# A Helical Minibinder Against an Anti-Anti-Sigma Factor

A methionine, with its long and flexible nonpolar side chain, marked the site studied here. It lay among isoleucines, valines and charged residues on a largely helical face of the target, an anti-anti-sigma factor from the bacterial candidate phyla. The structures and outcomes described here were computed rather than measured, so each verdict on binding is a prediction from a modelled interface.

Target sequence: MADTFQVTVRKEPNYAVLYTDGYINNTGGEKIAQECYKMLDEGIKNFILNLAKSPIVNSVGIAVLIELIERVREDGEKVIFCNCTPVISKTFKIMGLTQYAELYNDEKEAVAHIHS

Starting binder, 94 residues: SETEEIIERLKERAAELAERVRRASGLKRVLRRLKAIYILLENLKEKIRRHPEEVTPEEVEFQLDAFIEQLDELEDVVEYFEERKRRGGPPPPR

Co-folded model of the target and the binder:
């Protein structure tokens, strides 16, 4: 069977929301990054990663996300996160991802940040 | 500690691979990944040193196992590129 990790996307004029489902390891992180790179090439500059359905992340997945965050800062504007599970929030803090991107409690807060 | 020694060895491994990649030129994505791994290992070491109560040995082992696997994979890529360069082959894609 194919990999169970999934990303679905909601595009808006100035940002996109990515809804991830599954383990954010190297494979999961790469699928997120490829979707963002495609949309960055299409002119979308801001990305909200809604991680509500991703139960865990590992260190390599985080390395991929940092690469994505840095690429978007170079060619776009920002990547921000919302709806992180407690496990993901803890892992992000342990590994220092919070130095690179902001985390918001829910999607509405993340969207409000983009508009401010 | 034994965990900090493991982290230091992985940092050294990442740095040595990065230097090999830098000399070889043309493996830009591999270099970016190695730099990220190095930084994340430093962050993990500092967390363990400053706030050991915020991590468990199981959490640390889980993250280190992921880095070890990735470093193994990246080393294979670097060795393949180095062999092709000694024979005058084309550089790998970006």
């Amino acid at each position: 069977m194919a990999d169970t990790f999934q990303v679905t996307v909601r595009k808006e004029p100035n940002y996109a929301v990515l809804y991830t489902d599954g383990y954010i390891n190297n494979t999961g992180g790469e699928k997120i990054a490829q979707e963002c790179y495609k949309m960055l090439d299409e002119g979308i500059k801001n990305f909200i990663l809604n991680l509500a359905k991703s139960p865990i992340v590992n260190s390599v997945g985080i390395a991929v996300l940092i690469e994505l965050i840095e690429r978007v800062r170079e060619d776009g504007e920002k990547v921000i996160f919302c709806n992180c599970t407690p496990v993901i929030s803890k892992t992000f803090k342990i590994m220092g991802l919070t130095q690179y991107a902001e985390l918001y409690n829910d999607e509405k807060e993340a969207v409000a940040h983009i508009h401010s | 500690s034994e965990t900090e020694e493991i982290i230091e060895r992985l940092k050294e491994r990442a740095a040595e691979l990065a230097e090999r990649v830098r000399r070889a030129s043309g493996l830009k994505r591999v270099l970016r990944r190695l730099k990220a791994i190095y930084i994340l290992l430093e962050n993990l070491k500092e967390k363990i040193r400053r706030h050991p109560e915020e991590v468990t040995p199981e959490e640390v082992e889980f993250q280190l196992d992921a880095f070890i696997e990735q470093l193994d994979e990246l080393e294979d890529v670097v060795e393949y590129f180095e062999e092709r360069k000694r024979r005058g082959g084309p550089p790998p894609p970006r």

The starting binder met this methionine, the target's Met95, with its second and third helices. Each round mutated the running best, initially the starting design, and was compared with it.

## The Met95 patch and its borders

In the first round, L40N/K47R was predicted to make the binder far inferior to the running best. The binder's Leu40, in the second helix, had packed against the target's Ile62, Ala63, Ile66 and Met95, while its Lys47 lay against Ile94. The variant could not be placed on the target with confidence. A polar amide would suit that nonpolar patch poorly, although the two mutations were not separated.

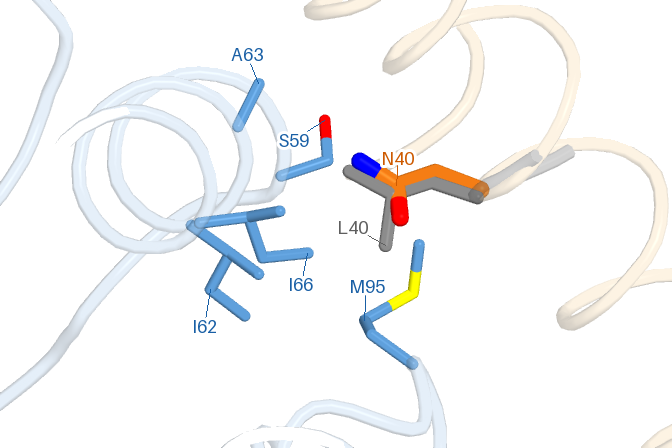
L40N laid onto the earlier pose near the target's Ile62, Ile66 and Met95, with the old side chain gray, the new one orange and target residues blue. In every panel, a dashed line is a polar contact in that particular model; the discussion ignores those that don't recur across predictions.

Given Q70L, the binder was expected to bind worse. Leucine at this third-helix position rested on the target's Val60, as glutamine had, and the binder's Gln63 gained a hydrogen bond to Ser59. These contacts did not explain the decline, but a greasier neighbor for Val60 was apparently not enough.

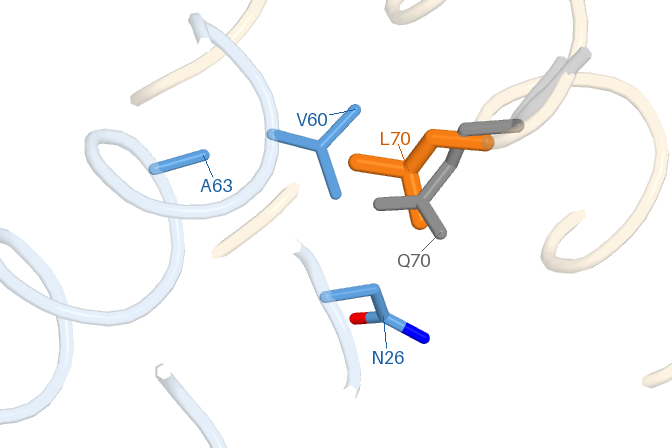
Q70L beside the target's Asn26, Val60 and Ala63.

The L44F/A66V variant was modelled as a much weaker binder. The binder's Leu44 had touched the target's Met95, and its Ala66 had sat against Asn58; afterwards no reliable complex emerged. Both replacements were larger, and valine favors helices less than alanine, so either might have disturbed a close fit.

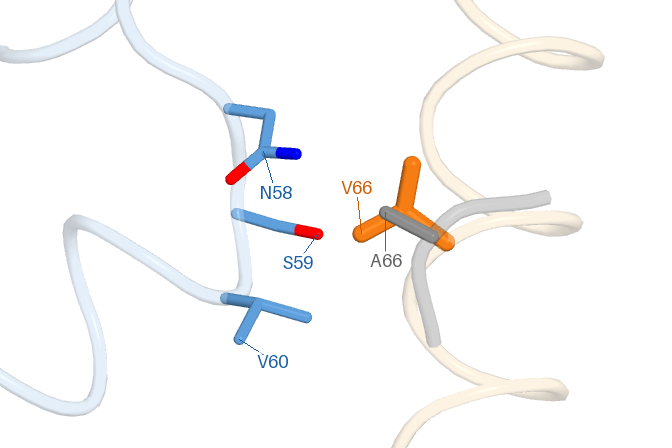
A66V with the target's Asn58, Ser59 and Val60.

For predicted binding, R33Q/F67D was strongly detrimental. The binder's Arg33 had formed salt bridges with the target's Glu30 and Glu67 and a hydrogen bond to Asn26, while its Phe67 covered Ser59 and Met95. The variant's position on the target was uncertain. It had both lost a positive charge beside acidic residues and exchanged a packing ring for a carboxylate, and either could have been costly.

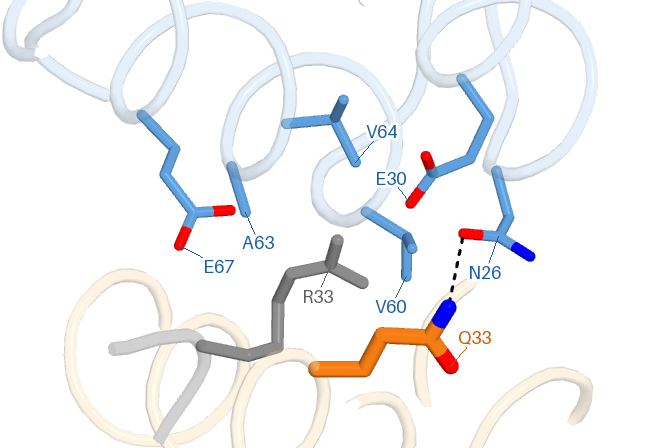
R33Q among the target's Asn26, Glu30 and Glu67.

## The surface around Glu67 and Val60

R32N was predicted to make the binder superior to the running best, and was carried forward. Arginine and asparagine at this second-helix position both merely grazed the target's Glu67, so the contacts left the gain unexplained.

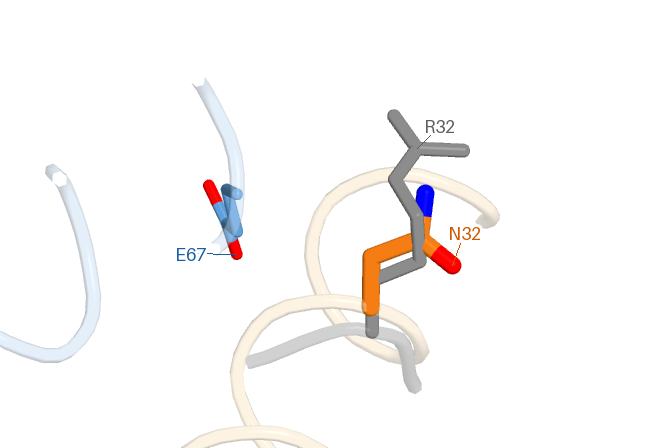
R32N next to the target's Glu67.

With Q70V, the binder was expected to bind much worse. Valine still met the target's Val60. Elsewhere, the binder's Phe62 reached Tyr23, and its Gln63 gained a hydrogen bond to Ser59 but lost its packing on Met95. As with leucine, an aliphatic side chain was a poor substitute for glutamine, and valine's branching near the backbone may also have strained the helix.

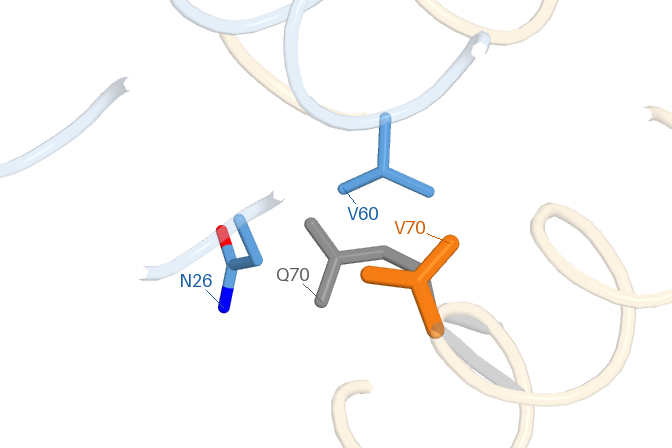
Q70V near the target's Asn26 and Val60.

The L27H/Q70Y variant came out as the stronger binder in the models and became the running best. Position 27, in a binder loop, had no consistent contact with the target before or after. Tyr70 kept the contact with the target's Val60 and extended to Asn26. A long ring with a polar tip plausibly suited this mixed surface, although a contribution from His27 could not be excluded.

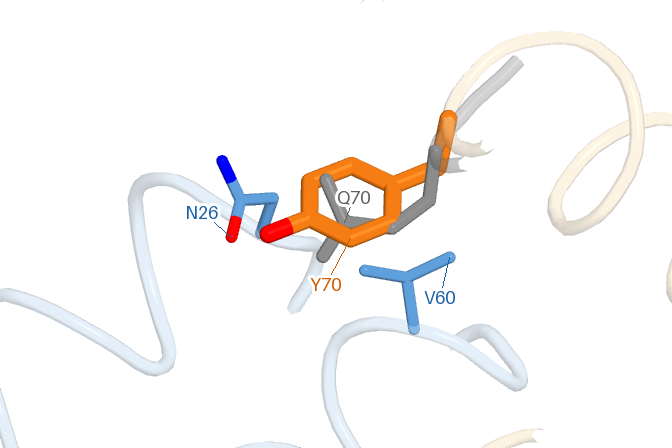
Q70Y with the target's Asn26 and Val60.

## The second helix and the ring at position 67

N43R was detrimental to predicted binding. The binder's Asn43 had hydrogen-bonded to the backbone of the target's Met95, whereas the longer arginine packed against Tyr100 and hydrogen-bonded there instead. The binder's Gln63 gained a bond to Ser59 but left Met95, and its Arg33 lost packing and a backbone hydrogen bond with Glu67. The new reach apparently did not repay the contacts surrendered.

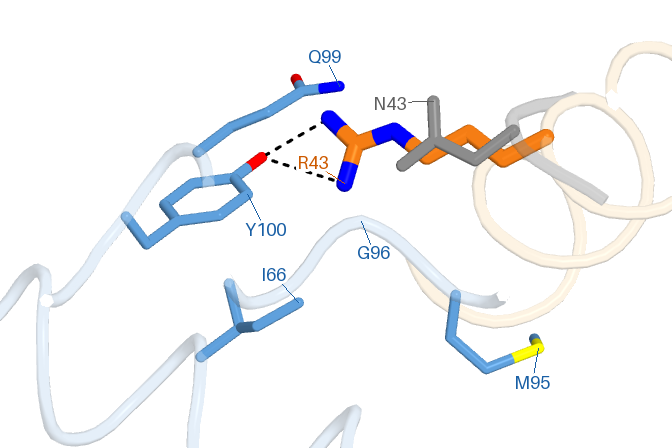
N43R near the target's Met95, Gly96 and Tyr100.

L40D was computed to leave the binder far inferior to the running best. Where leucine had filled the target's patch of Ile62, Ala63, Ile66 and Met95, aspartate yielded no trustworthy arrangement. Burying a charge without a partner is expensive, which probably explained the result.

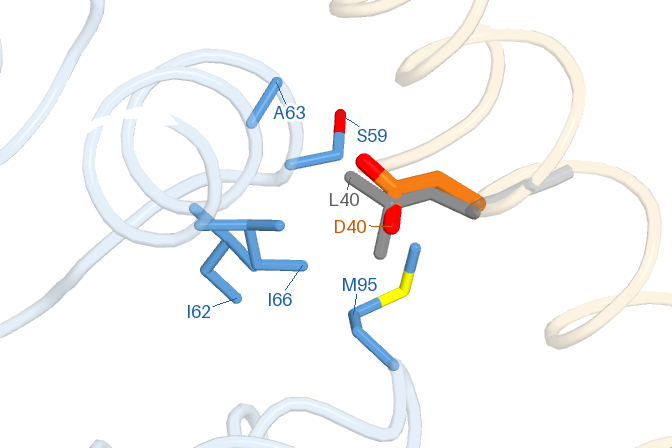
L40D laid onto the earlier pose against the target's Ile62, Ala63, Ile66 and Met95.

Given L40F, the binder was expected to bind much worse. Phenylalanine kept all of leucine's partners and added the target's Ser59. New contacts also appeared with the target's Glu67, Lys90 and Tyr23. However, the binder's Ala36 came away from Ala63, and its Arg33 lost packing and the backbone bond with Glu67. The ring was presumably too bulky and shifted the helix, so touching more residues did not mean fitting better.

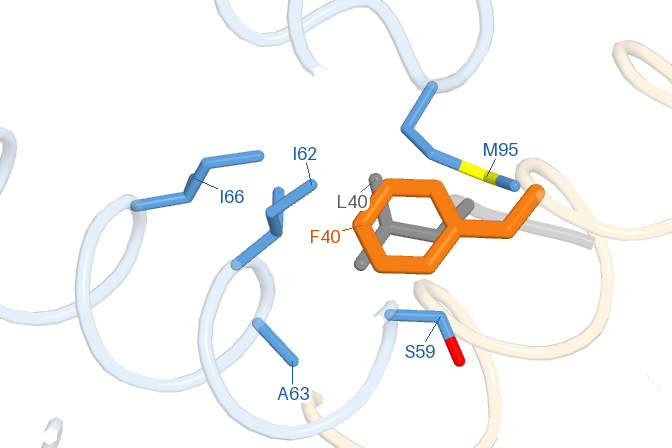
L40F with the target's Ser59, Ile62, Ile66 and Met95.

The F67E variant was predicted to be a far weaker binder. Glutamate in the third helix touched and hydrogen-bonded to the target's Ser59, but abandoned phenylalanine's contact with Met95. The binder's Gln63 lost a backbone bond with Ser59, and its Arg33 loosened from Glu67. A polar bond seemed a poor exchange for nonpolar cover of the methionine, in keeping with the earlier variant containing F67D.

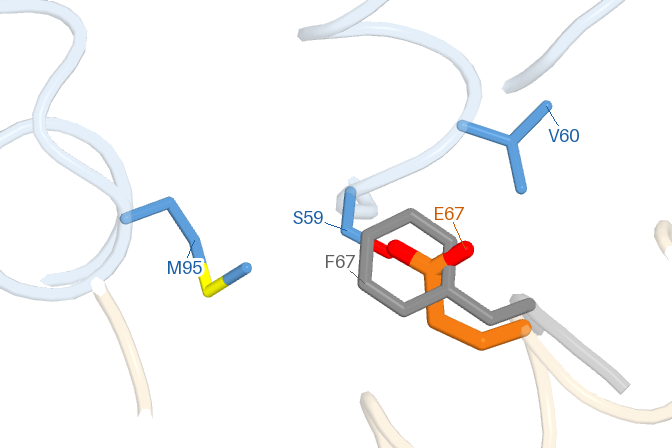
F67E beside the target's Ser59, Val60 and Met95.

For modelled binding, R33W/K47R was severely detrimental. The binder's Arg33 had paired with the target's Glu30 and Glu67 and lain along Val64, and its Lys47 had rested on Ile94. No dependable placement was found for the variant. Tryptophan could not have replaced the salt bridges, but K47R, never tested alone, may have shared the blame.

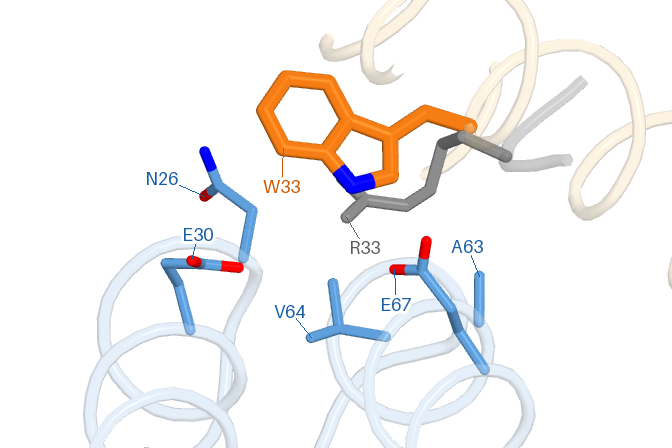
R33W near the target's Glu30, Val64 and Glu67.

L40A was predicted to make the binder markedly inferior to the running best. Of leucine's partners on the target, alanine only brushed Met95. The binder's Gln63 gained a bond to Ser59, while its Arg33 again loosened from Glu67. A methyl group probably left the patch underfilled. Together with the aspartate and phenylalanine variants, this suggested that both size and nonpolar character mattered.

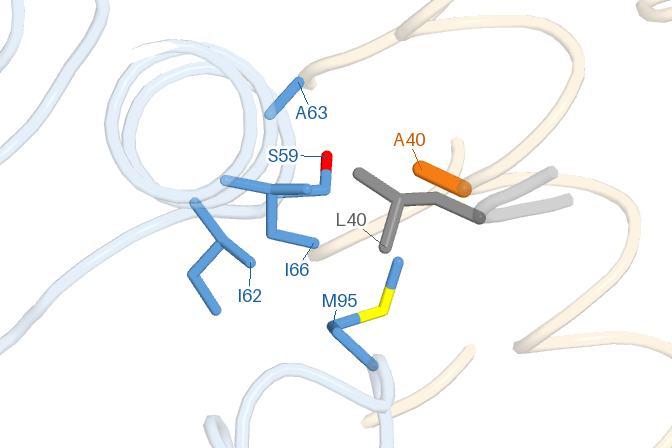
L40A facing the target's Ile62, Ala63, Ile66 and Met95.

## The third helix and the approaches to Met95

With F62M, the binder was expected to bind far worse. Its Phe62 had packed on Asn58 in a target loop, whereas methionine held no lasting contact, and its Arg33 also stopped packing on Glu67. A flat, rigid ring may have offered the loop a surface that a flexible chain could not.

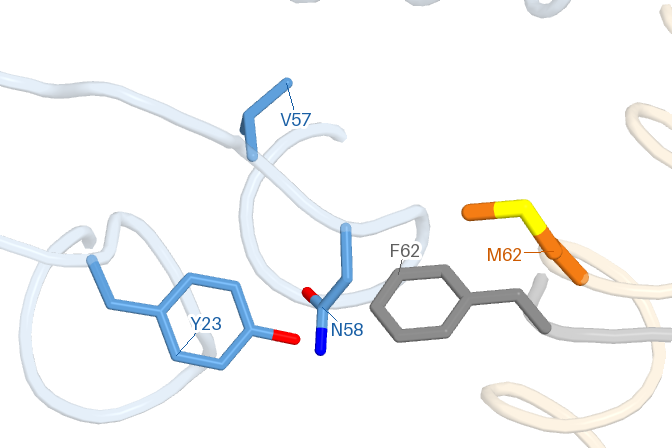
F62M by the target's Tyr23, Val57 and Asn58.

The E59A variant was modelled as much the weaker binder. The binder's Glu59 had formed a salt bridge with the target's Lys90 and packed on Ile94. Alanine did neither, and the binder's Arg33 once more lost part of its hold on Glu67. The charge pair probably helped secure this edge of the interface.

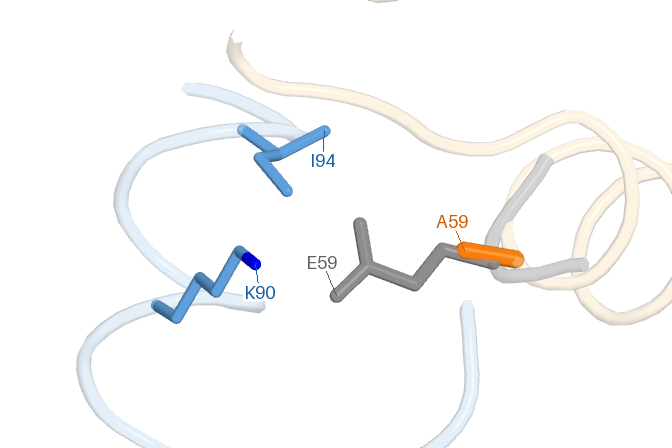
E59A with the target's Lys90 and Ile94.

For predicted binding, Q63L was beneficial, and it was carried forward. The binder's Gln63 had packed on the target's Asn58, Ser59 and Met95 and hydrogen-bonded with Ser59. Leucine gave up Asn58 and the amide's bonding, but kept a backbone hydrogen bond with Ser59 and the packing on Ser59 and Met95. The binder's Phe67 additionally reached Val60. A nonpolar side chain may have been the better neighbor for the methionine, since it left no amide to be shielded from water.

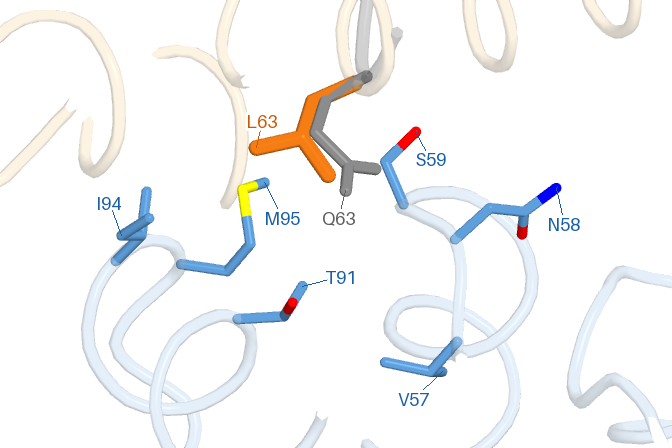
Q63L among the target's Asn58, Ser59, Ile94 and Met95.

L40N/K47R, now applied to the design carrying Leu63, was again predicted to make the binder far inferior to the running best. No credible complex replaced the packing of the binder's Leu40 on the target's nonpolar patch or of its Lys47 on Ile94. The single mutations at position 40 made asparagine the likelier cause, without clearing K47R.

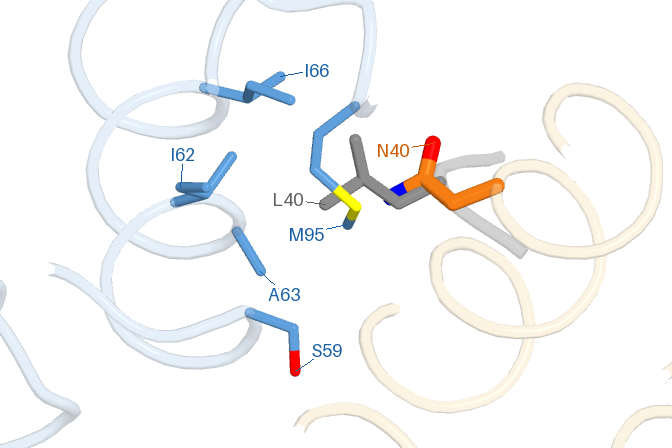
L40N near the target's Ile62, Ala63, Ile66 and Met95.

## The complete interface

The best design overall carried L27H/R32N/Q63L/Y70 in place of the starting Leu27, Arg32, Gln63 and Gln70. It was predicted to bind far better than the starting design, and its interface was modelled with confidence.

Final binder: SETEEIIERLKERAAELAERVRRASGHKRVLNRLKAIYILLENLKEKIRRHPEEVTPEEVEFLLDAFIEYLDELEDVVEYFEERKRRGGPPPPR

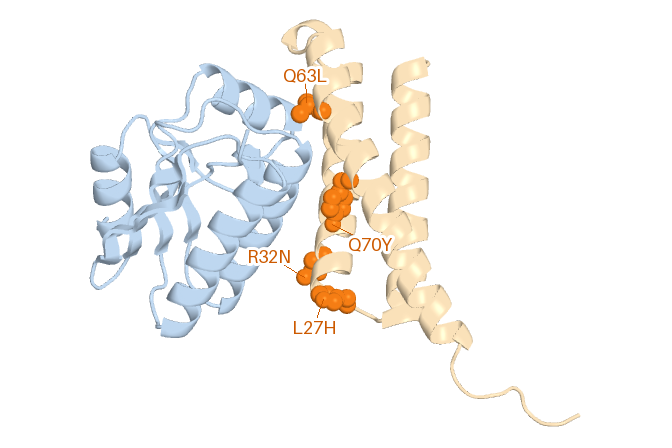
The final complex, with the target pale blue, the binder pale orange and the side chains that differ from the start as orange spheres.

The predictions favored a closely fitted nonpolar center. On the binder, this meant leucine at position 40 against the target's Ile62, Ala63, Ile66 and Met95, with Leu63 and Phe67 also covering the methionine. Around it, they favored the binder's aromatic Phe62 against Asn58, its short Asn43 amide at the Met95 backbone, and its acidic Glu59 opposite Lys90. Asparagine was preferred to arginine at binder position 32, for unclear reasons. Arg33 facing the target's Glu30 and Glu67, and Tyr70 spanning Asn26 and Val60, were also supported, though only by paired mutations.

The models argued against acidic side chains at binder positions 40 and 67, against a much smaller or bulkier residue at 40, and against leucine or valine at 70. They also disfavored arginine at 43, methionine at 62 and alanine at 59. New contacts tended to count for little when they came at the cost of packing on Met95.